# Substitutions at the interface between a minibinder and a DUF1524 protein

The surface that the binder covers on its target, a DUF1524 domain-containing protein from an Acidimicrobiaceae bacterium, is built largely from helices and loops. It is rich in aspartate and glutamate, with tyrosine, histidine and alanine side chains among them.

Target sequence, possibly one domain of the protein: MSVPSVSLPVAAEYDSGYDRDHWGPHNSDLCRGAVGSPDPYTGSPIDTCNVDHVVALHEAHESGGWAWPAAQKQRFSQDPDNHVASRACVNQSKGADDISEWSDADIASSSACGGGYSVTPAGRCFLARTTLAIKLAWDLSVDQSEAEALGRTLAGCGDQAPGFSAQPQAPATTTPTTTVAPPDECVIAGRTAAQYDAVSGIGEVLSARLVEAQPFTSRADLEAVRGIGPARSEAVWSHFCAP

Starting minibinder, 94 residues: EKKYNISKKNRKKLISLLDELKKEGPEDVEKGEALAKKIKLFAMEIQKGLSKEEIKYLHELAKERLKGYKGRPSHVKIVLKQFARYNNDNYDND

Modelled complex:
């Protein structure tokens, strides 16, 4: 099958409002049984596993996700096409970097890796192909340095790689698609006690109860938890589900 | 009320690099990219000993110093995303 030529809009503003709590957990079990398998970026054996968001959540935020409702951010975090089991130290080195930002010097500076590892050509191709696919699927933008690095990397990935071009971001004009109510109900699930404890009015005891009782698909579900009345349910719901 | 235990030498070096980026990056894209990545690596090193509040202070300092940057926005993004990593953990991954 031919791979179509694709383009992504270029946009460039840093938005300081990134809050990881708006995006939630990946909910992936890819790390089950992954120890011993090769890391997709470096080929080194996974000794401790993380599930990596290939397009990191902060990168998605900067690429247009800052404008998304909470439910859309949560669906992005949970998109299995953006997940890979990775070696924890490599994942931590990558952080929120895009393909133009992440370097062997970053891996060498990571105290957890111990040195001696680099991103392989196959790892860079994997990063480039997946970044392009995810950004297309979610209507995300690239910055100029990222666009140049994607183009260079994809050109070297063989004849299965898609064509790529960047274009200036058009004004936000959406094509209307819609007669269907979106399936965008927020769900509060997979949160830690520390994440609940960060909510005003929620302490150690209530956070433990919330972890035990999750998931929550409504404020009514929250109010069923002992000690969670209307004020506390509003605080929890607003924290995780506010637009 | 809060006190910051940020090395005066490190703070001055960070400011110097940010100011050099702001001056040189608009005129020379390759130099701007090299400076932004140099700042990133320096930030990774100095963050190892800092609290979240101290790193947030450096984040705001860098943001203010790069305000109105006329070079590629990716140079600002590289720098500021590094300071959003408030500890050694990967905030975007579990």
């Amino acid at each position: 099958m031919s791979v179509p030529s694709v383009s992504l809009p270029v946009a460039a503003e840093y938005d300081s409002g990134y809050d990881r709590d708006h995006w939630g957990p990946h909910n992936s079990d890819l790390c089950r049984g992954a120890v011993g398998s090769p890391d997709p970026y470096t080929g080194s054996p996974i000794d401790t596993c993380n599930v990596d968001h290939v397009v990191a959540l902060h990168e998605a935020h900067e690429s247009g996700g800052w404008a998304w409702p909470a439910a859309q951010k949560q669906r992005f975090s949970q998109d299995p096409d953006n997940h890979v089991a990775s070696r924890a130290c490599v994942n931590q080195s990558k952080g929120a970097d895009d393909i133009s930002e992440w370097s062997d010097a970053d891996i060498a500076s990571s105290s957890a890796c111990g040195g001696g590892y680099s991103v392989t050509p196959a790892g860079r191709c994997f990063l480039a192909r997946t970044t392009l696919a995810i950004k297309l699927a979610w209507d995300l933008s690239v910055d100029q340095s990222e666009a140049e690095a994607l183009g260079r990397t994809l050109a070297g990935c063989g004849d299965q790689a898609p064509g790529f071009s960047a274009q200036p971001q058009a004004p936000a004009t959406t094509t209307p698609t819609t007669t269907v109510a979106p399936p965008d109900e927020c769900v509060i699930a997979g949160r830690t006690a520390a994440q609940y404890d960060a909510v005003s009015g929620i302490g150690e005891v209530l956070s433990a109860r919330l972890v035990e009782a999750q998931p929550f698909t409504s404020r009514a579900d929250l109010e069923a938890v002992r000690g969670i009345g209307p004020a506390r349910s509003e605080a929890v719901w607003s924290h995780f589900c506010a637009p | 009320e809060k006190k910051y235990n940020i090395s005066k030498k490190n703070r001055k070096k960070l400011i110097s690099l940010l100011d050099e980026l702001k001056k040189e990056g608009p005129e020379d894209v390759e130099k701007g990219e090299a400076l932004a990545k140099k700042i990133k690596l320096f930030a990774m090193e100095i963050q190892k000993g800092l609290s979240k509040e101290e790193i947030k202070y450096l984040h705001e300092l860098a943001k203010e110093r790069l305000k109105g940057y006329k070079g590629r926005p990716s140079h600002v993004k590289i720098v500021l995303k590094q300071f959003a990593r408030y500890n050694n953990d990967n905030y975007d991954n579990d």

The binder meets this surface with its second, third and fourth helices, a connecting loop and its C-terminal tail. Each candidate is made from, and compared with, the best design so far, called the template. All structures are predicted, and all outcomes are computed from them rather than measured.

## Glu33→Thr/Ala84→Val

Glu33→Thr/Ala84→Val is predicted to be deleterious, and the starting design remains the template. There, binder Glu33 in helix 2 grazes target Ser145, while Ala84 in helix 4 lies just within reach of target Tyr14 and His58. A branched valine might crowd these rings, but the candidate cannot be placed reliably, and neither substitution can be singled out.

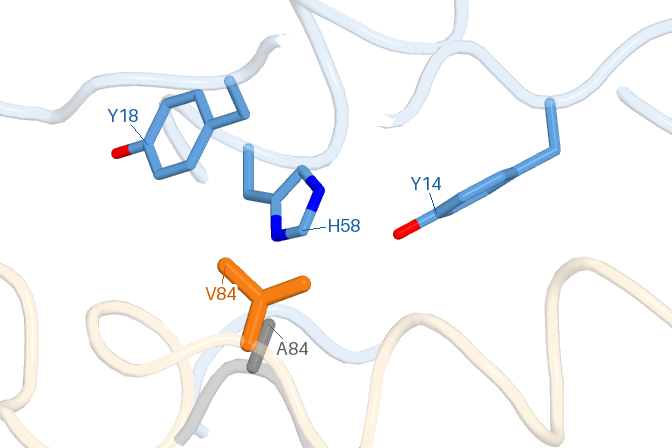
Ala84→Val, with the old side chain in gray, the new one in orange, and target Tyr14, Tyr18 and His58 in blue. Throughout, dashed lines are the polar contacts of just the one model drawn; only those that persist from model to model count as bonds in the text.

## Ile78→Met/Tyr91→Gly

With Ile78→Met/Tyr91→Gly, the modelled interface improves greatly, and this candidate becomes the template. In helix 4, methionine rests against target Glu101 as isoleucine does. In the tail, glycine gives up the backbone hydrogen bond from Tyr91 to target Arg20. Elsewhere, binder Lys48 gains a hydrogen bond to the target's Ser109 backbone and Lys77 meets target Glu62, while binder Lys37 and Asp94 lose contacts. A more flexible side chain or a freer tail may let the helices settle better, but their contributions cannot be separated.

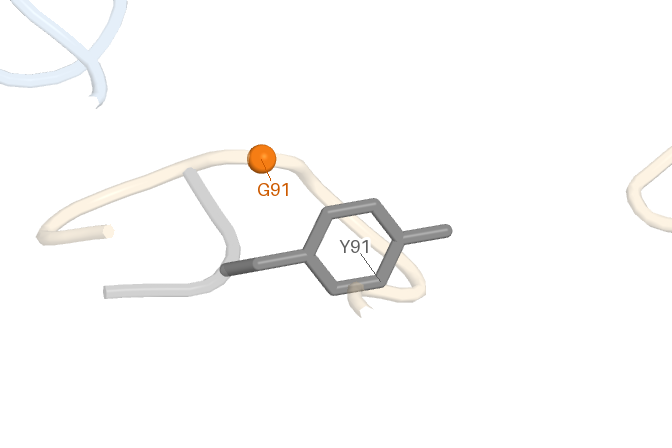
Tyr91→Gly, with no target residue near enough to be drawn.

## His59→Lys

His59→Lys is predicted to be strongly deleterious and is discarded. The template's histidine, in helix 3, hydrogen-bonds to target Tyr14, whereas the candidate has no dependable binding geometry. A long, flexible lysine probably cannot replace the compact ring, however acidic the target is overall.

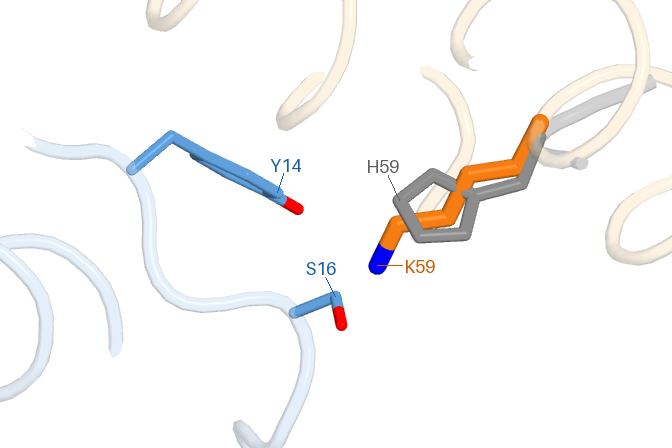
His59→Lys laid onto the template's pose, beside target Tyr14 and Ser16.

## Arg72→Thr

The modelled interface deteriorates with Arg72→Thr, so arginine stays. From the loop before helix 4, it lies against target Gln144, hydrogen-bonds to Ser145 and forms a salt bridge with Glu148. Threonine, short and uncharged, keeps none of these contacts. New bonds from binder Arg85 to target Ser93, Lys94 and Asp97 apparently fail to compensate.

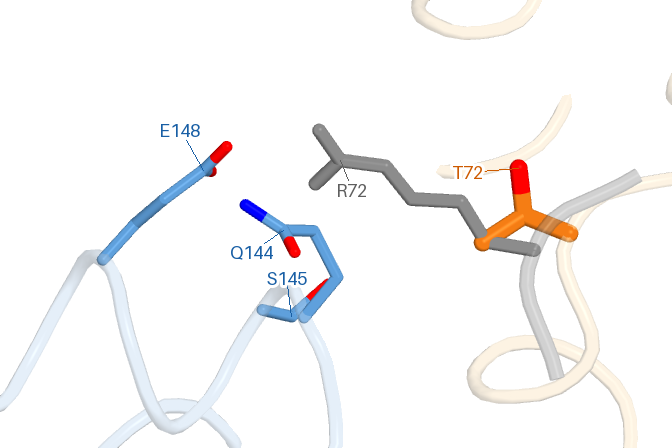
Arg72→Thr with target Gln144, Ser145 and Glu148.

## Leu80→Ile

Leu80→Ile makes the modelled interface deteriorate sharply and is not retained. Leucine in helix 4 packs against target Tyr14, but its isomer makes no lasting contact. Although binder Val76 now reaches that ring, His59 loses its hydrogen bond to it, and helix 2 loses contacts with target Ala105 and Ser109. Isoleucine branches closer to the backbone, which suggests that shape matters here beyond hydrophobicity.

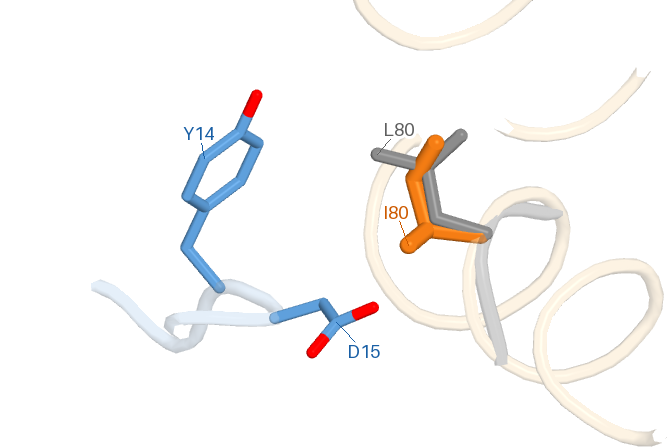
Leu80→Ile beside target Tyr14 and Asp15.

## Lys77→Asn/Asp94→Asn

Lys77→Asn/Asp94→Asn is predicted to be highly deleterious, leaving the template unchanged. Binder Lys77, in helix 4, forms salt bridges with target Glu59, Asp98, Asp143 and Glu146, while the tail's Asp94 has no stable partner. The candidate's placement is uncertain. Removing the positive charge from this carboxylate cluster is the likelier cause, although neither substitution is tested alone.

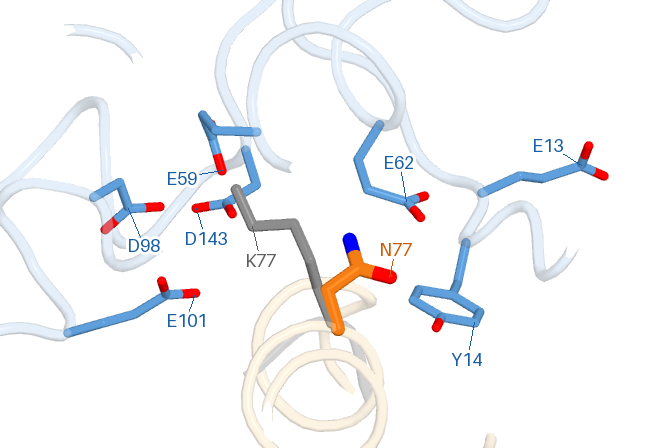
Lys77→Asn laid onto the template's pose, among target residues including Glu59, Glu62, Asp98 and Asp143.

## Lys40→Arg/Asp94→Ile

Under Lys40→Arg/Asp94→Ile, the modelled interface deteriorates, and both are dropped. In helix 2, arginine preserves the lysine's salt bridges to target Asp97 and Asp106 but loses its hydrogen bond to the Glu101 backbone. Binder Lys48 also releases target Ser109, and the previously unengaged position 94 only brushes target Arg20. The broader guanidinium group may fit less well, though the tail substitution could contribute.

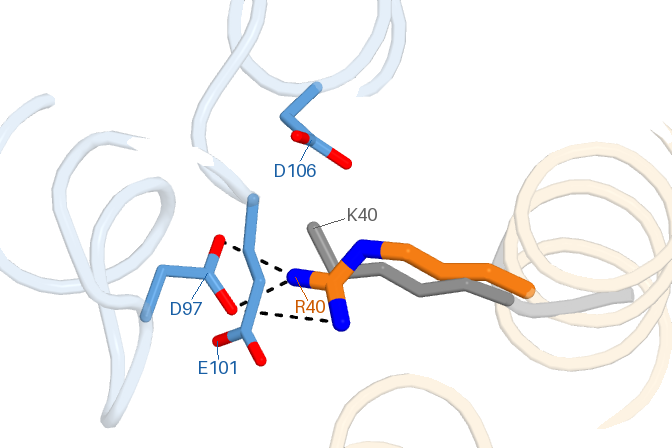
Lys40→Arg with target Asp97, Glu101 and Asp106.

## Glu33→Leu/Lys81→Arg

Glu33→Leu/Lys81→Arg is predicted to be strongly deleterious and is set aside. In the template, Glu33 hydrogen-bonds to target Ser145. Binder Lys81, in helix 4, lies against target His58 and Ala96, bonds to the Ala96 backbone, and pairs with Glu59 and Glu101. So enclosed a site may suit arginine poorly, and leucine cannot replace the glutamate's hydrogen bond, but no trustworthy arrangement emerges to distinguish these explanations.

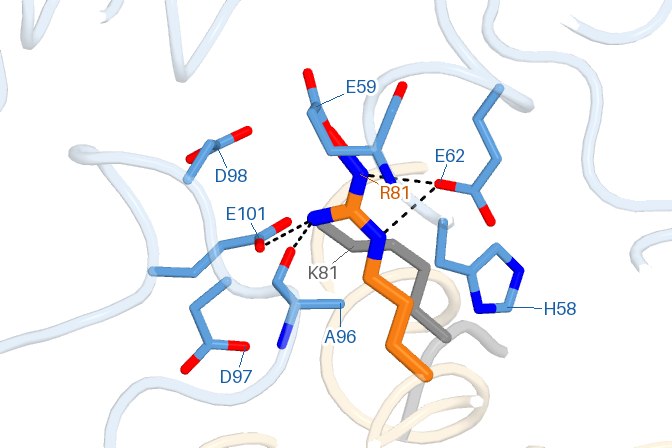
Lys81→Arg among target residues including His58, Glu59, Ala96 and Glu101.

## Met44→Asn/Leu80→Tyr

The modelled interface deteriorates severely with Met44→Asn/Leu80→Tyr, and the template stands. Its Met44, in helix 2, leans on target Asp106, and its Leu80 on target Tyr14. The candidate cannot be positioned with confidence. Given the isoleucine result, a misfit at position 80 is plausible, but the shorter asparagine may also matter.

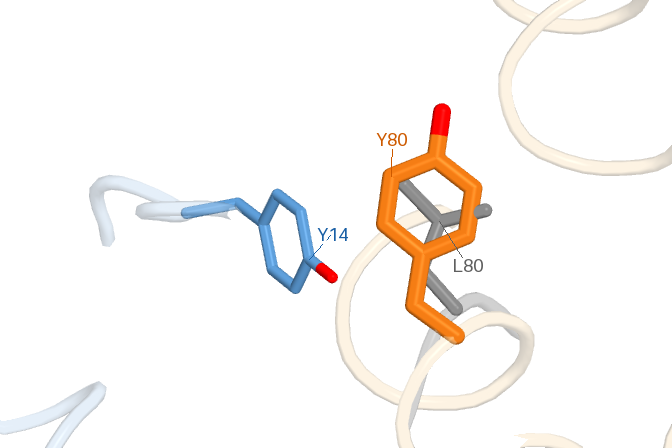
Leu80→Tyr beside target Tyr14.

## Leu80→Phe

Leu80→Phe is predicted to be deleterious, so leucine is kept. Phenylalanine still contacts target Tyr14, joined by binder Val76, but the hydrogen bonds from binder His59 and Lys63 to target Tyr14 and Ser16 disappear. The larger ring seems to preserve local packing at the expense of helix 3.

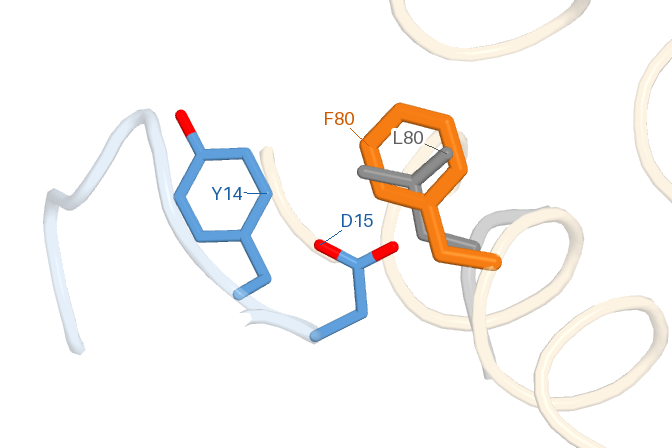
Leu80→Phe with target Tyr14 and Asp15.

## Met44→Lys

Met44→Lys is predicted to be beneficial and enters the template. Where methionine only touches target Asp106, lysine forms a salt bridge with it and hydrogen-bonds to the target's Ser93 backbone. Binder Lys77 adds a salt bridge to target Glu101, and Asn87 reaches target Asp19, although binder Glu33 and Lys48 lose their hydrogen bonds. Lysine probably succeeds by keeping a long side chain while adding a complementary charge.

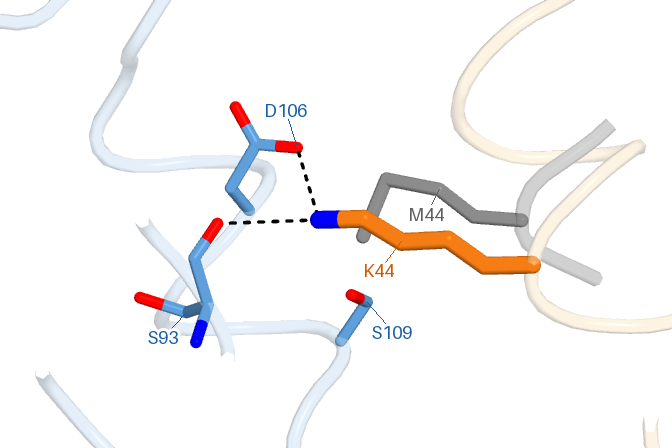
Met44→Lys with target Ser93, Asp106 and Ser109.

## Asn88→Glu

Asn88→Glu is predicted to be neutral and is not carried forward. Just beyond helix 4, asparagine skims target Arg20, and glutamate only skims Tyr18 and Arg20. No salt bridge forms, and binder Asn87 loses its contact with target Asp19. An opposite charge nearby appears to offer little unless the groups actually pair.

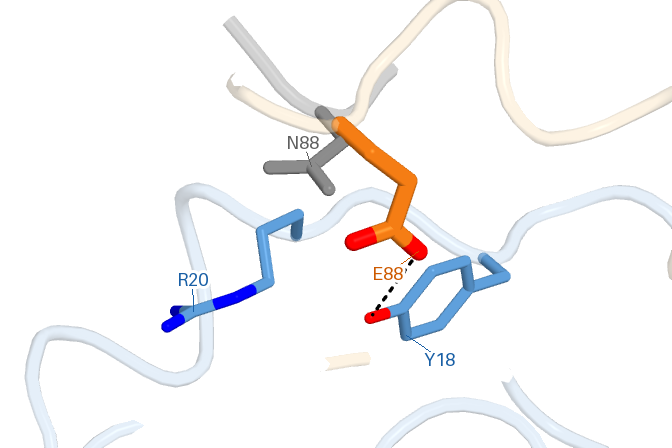
Asn88→Glu near target Tyr18 and Arg20.

## Lys38→Glu/Ser74→Gly

With Lys38→Glu/Ser74→Gly, the modelled interface improves, and both join the template. Position 38, in helix 2, has no persistent target contact before or after. Near the start of helix 4, serine touches target Asp143 and hydrogen-bonds to Ser145, whereas glycine scarcely reaches Glu101 and Asp143. Binder His59 gains packing against target Tyr14, perhaps through a small shift of the binder, but the contacts do not clearly explain the gain.

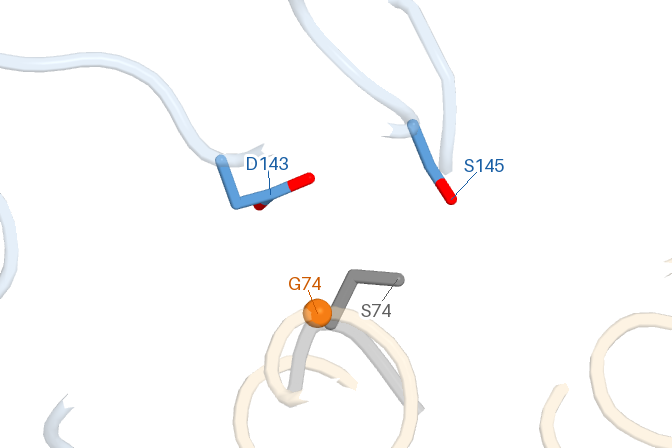
Ser74→Gly beside target Asp143 and Ser145.

## Glu33→Lys

Glu33→Lys causes the modelled interface to deteriorate greatly and is rejected. The glutamate has no steady partner in this template, but lysine brings a positive charge close to target Arg152. Binder Lys37 loses its hold on target Ser100 and Glu101, while Asn93 gains hydrogen bonds to target Asp52 and Asn91. Local repulsion plausibly unsettles helix 2, even on this mostly acidic surface.

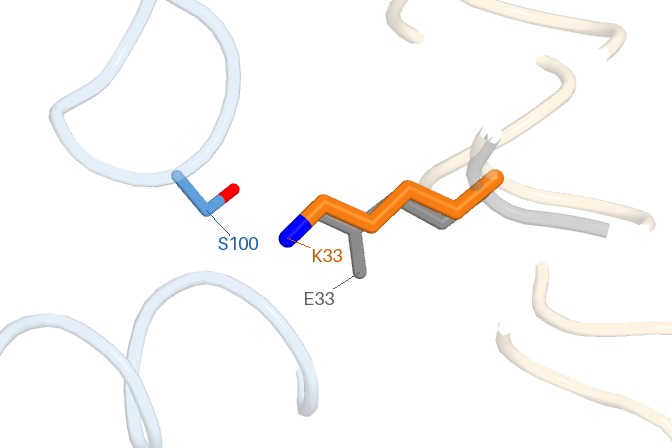
Glu33→Lys with target Ser100.

## Leu80→Phe/Asn93→Thr

Leu80→Phe/Asn93→Thr is predicted to be deleterious, and neither is adopted. In the tail, threonine trades the asparagine's contact with target Gln92 for hydrogen bonds to Asn50 and Asn91. Phenylalanine stays against target Tyr14 but lacks the leucine's backbone hydrogen bond to it, and helix 3 again loses contacts with target Tyr14 and Ser16. The resemblance to Leu80→Phe alone suggests that the new tail bonds do not offset the ring's cost.

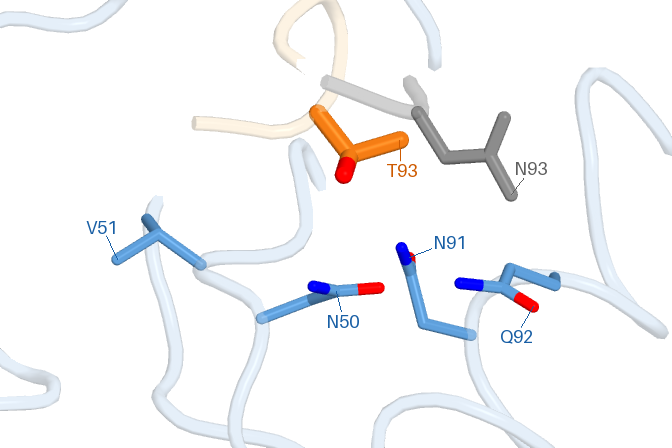
Asn93→Thr with target Asn50, Val51, Asn91 and Gln92.

## Lys81→Arg

Lys81→Arg on its own is predicted to be strongly deleterious, so lysine remains. Arginine keeps the lysine's partners and even adds a salt bridge to target Glu62. The losses lie elsewhere: binder His59 and Pro73 no longer pack against target Tyr14 and Ala12, and Lys63 loses its bond to target Ser16. Accommodating the larger group may displace the binder from this loop.

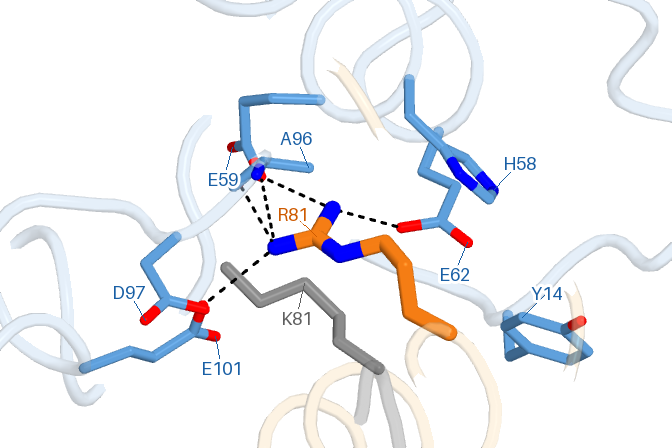
Lys81→Arg among target residues including Tyr14, His58, Glu59, Glu62 and Glu101.

## Met78→Leu/Lys81→Arg

With Met78→Leu/Lys81→Arg, the modelled interface deteriorates sharply, and the template is retained. Leucine contacts target Glu101 as methionine does, and arginine again pairs with target Glu62. Binder Lys44 and His59 lose their hydrogen bonds to target Ser93 and Tyr14, despite some new packing elsewhere. Arginine alone is enough for a large decline, and leucine does not rescue it.

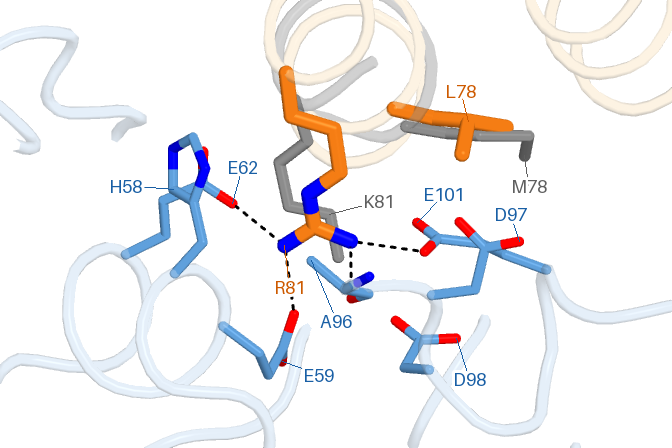
Met78→Leu/Lys81→Arg with target residues including His58, Glu59, Glu62 and Glu101.

## What the target asks of a binder

The best design carries Lys38→Glu/Met44→Lys/Ser74→Gly/Ile78→Met/Tyr91→Gly. Its interface is predicted with confidence and improves greatly on that of the starting design.

Final sequence: EKKYNISKKNRKKLISLLDELKKEGPEDVEKGEALAKEIKLFAKEIQKGLSKEEIKYLHELAKERLKGYKGRPGHVKMVLKQFARYNNDNGDND

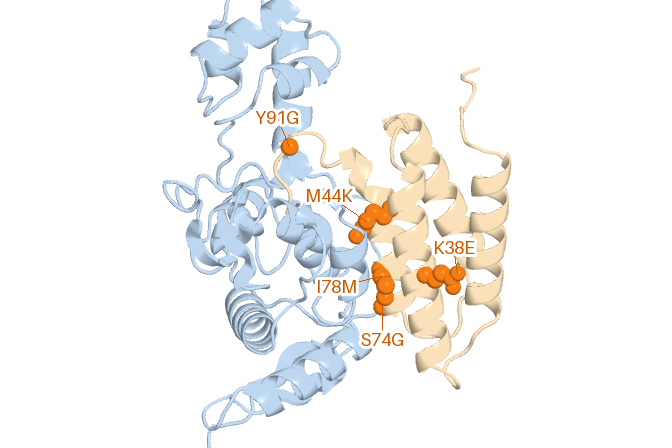
The final complex, with the target in pale blue, the binder in pale orange and the substituted side chains as orange spheres.

The predictions favor positive side chains placed directly against the target's carboxylates. In helix 4, Lys77 serves target Glu59, Asp98, Asp143 and Glu146, and Lys81 serves target Glu59 and Glu101. In helix 2, Lys40 and Lys44 converge on target Asp106, while the loop's Arg72 reaches target Glu148. A second anchor surrounds target Tyr14, which is best met by binder Leu80 and His59, with Lys63 bonding to target Ser16 nearby. Met78 with Gly91, and Glu38 with Gly74, are supported only as pairs.

The models disfavor lysine at binder positions 33 and 59, threonine at 72, arginine at 81, and isoleucine or an aromatic ring at 80. Less directly, they argue against neutralizing Lys77 or enlarging Lys40. Overall, they favor a binder that matches the acidic patches without loosening its hold on the target's Tyr14 loop.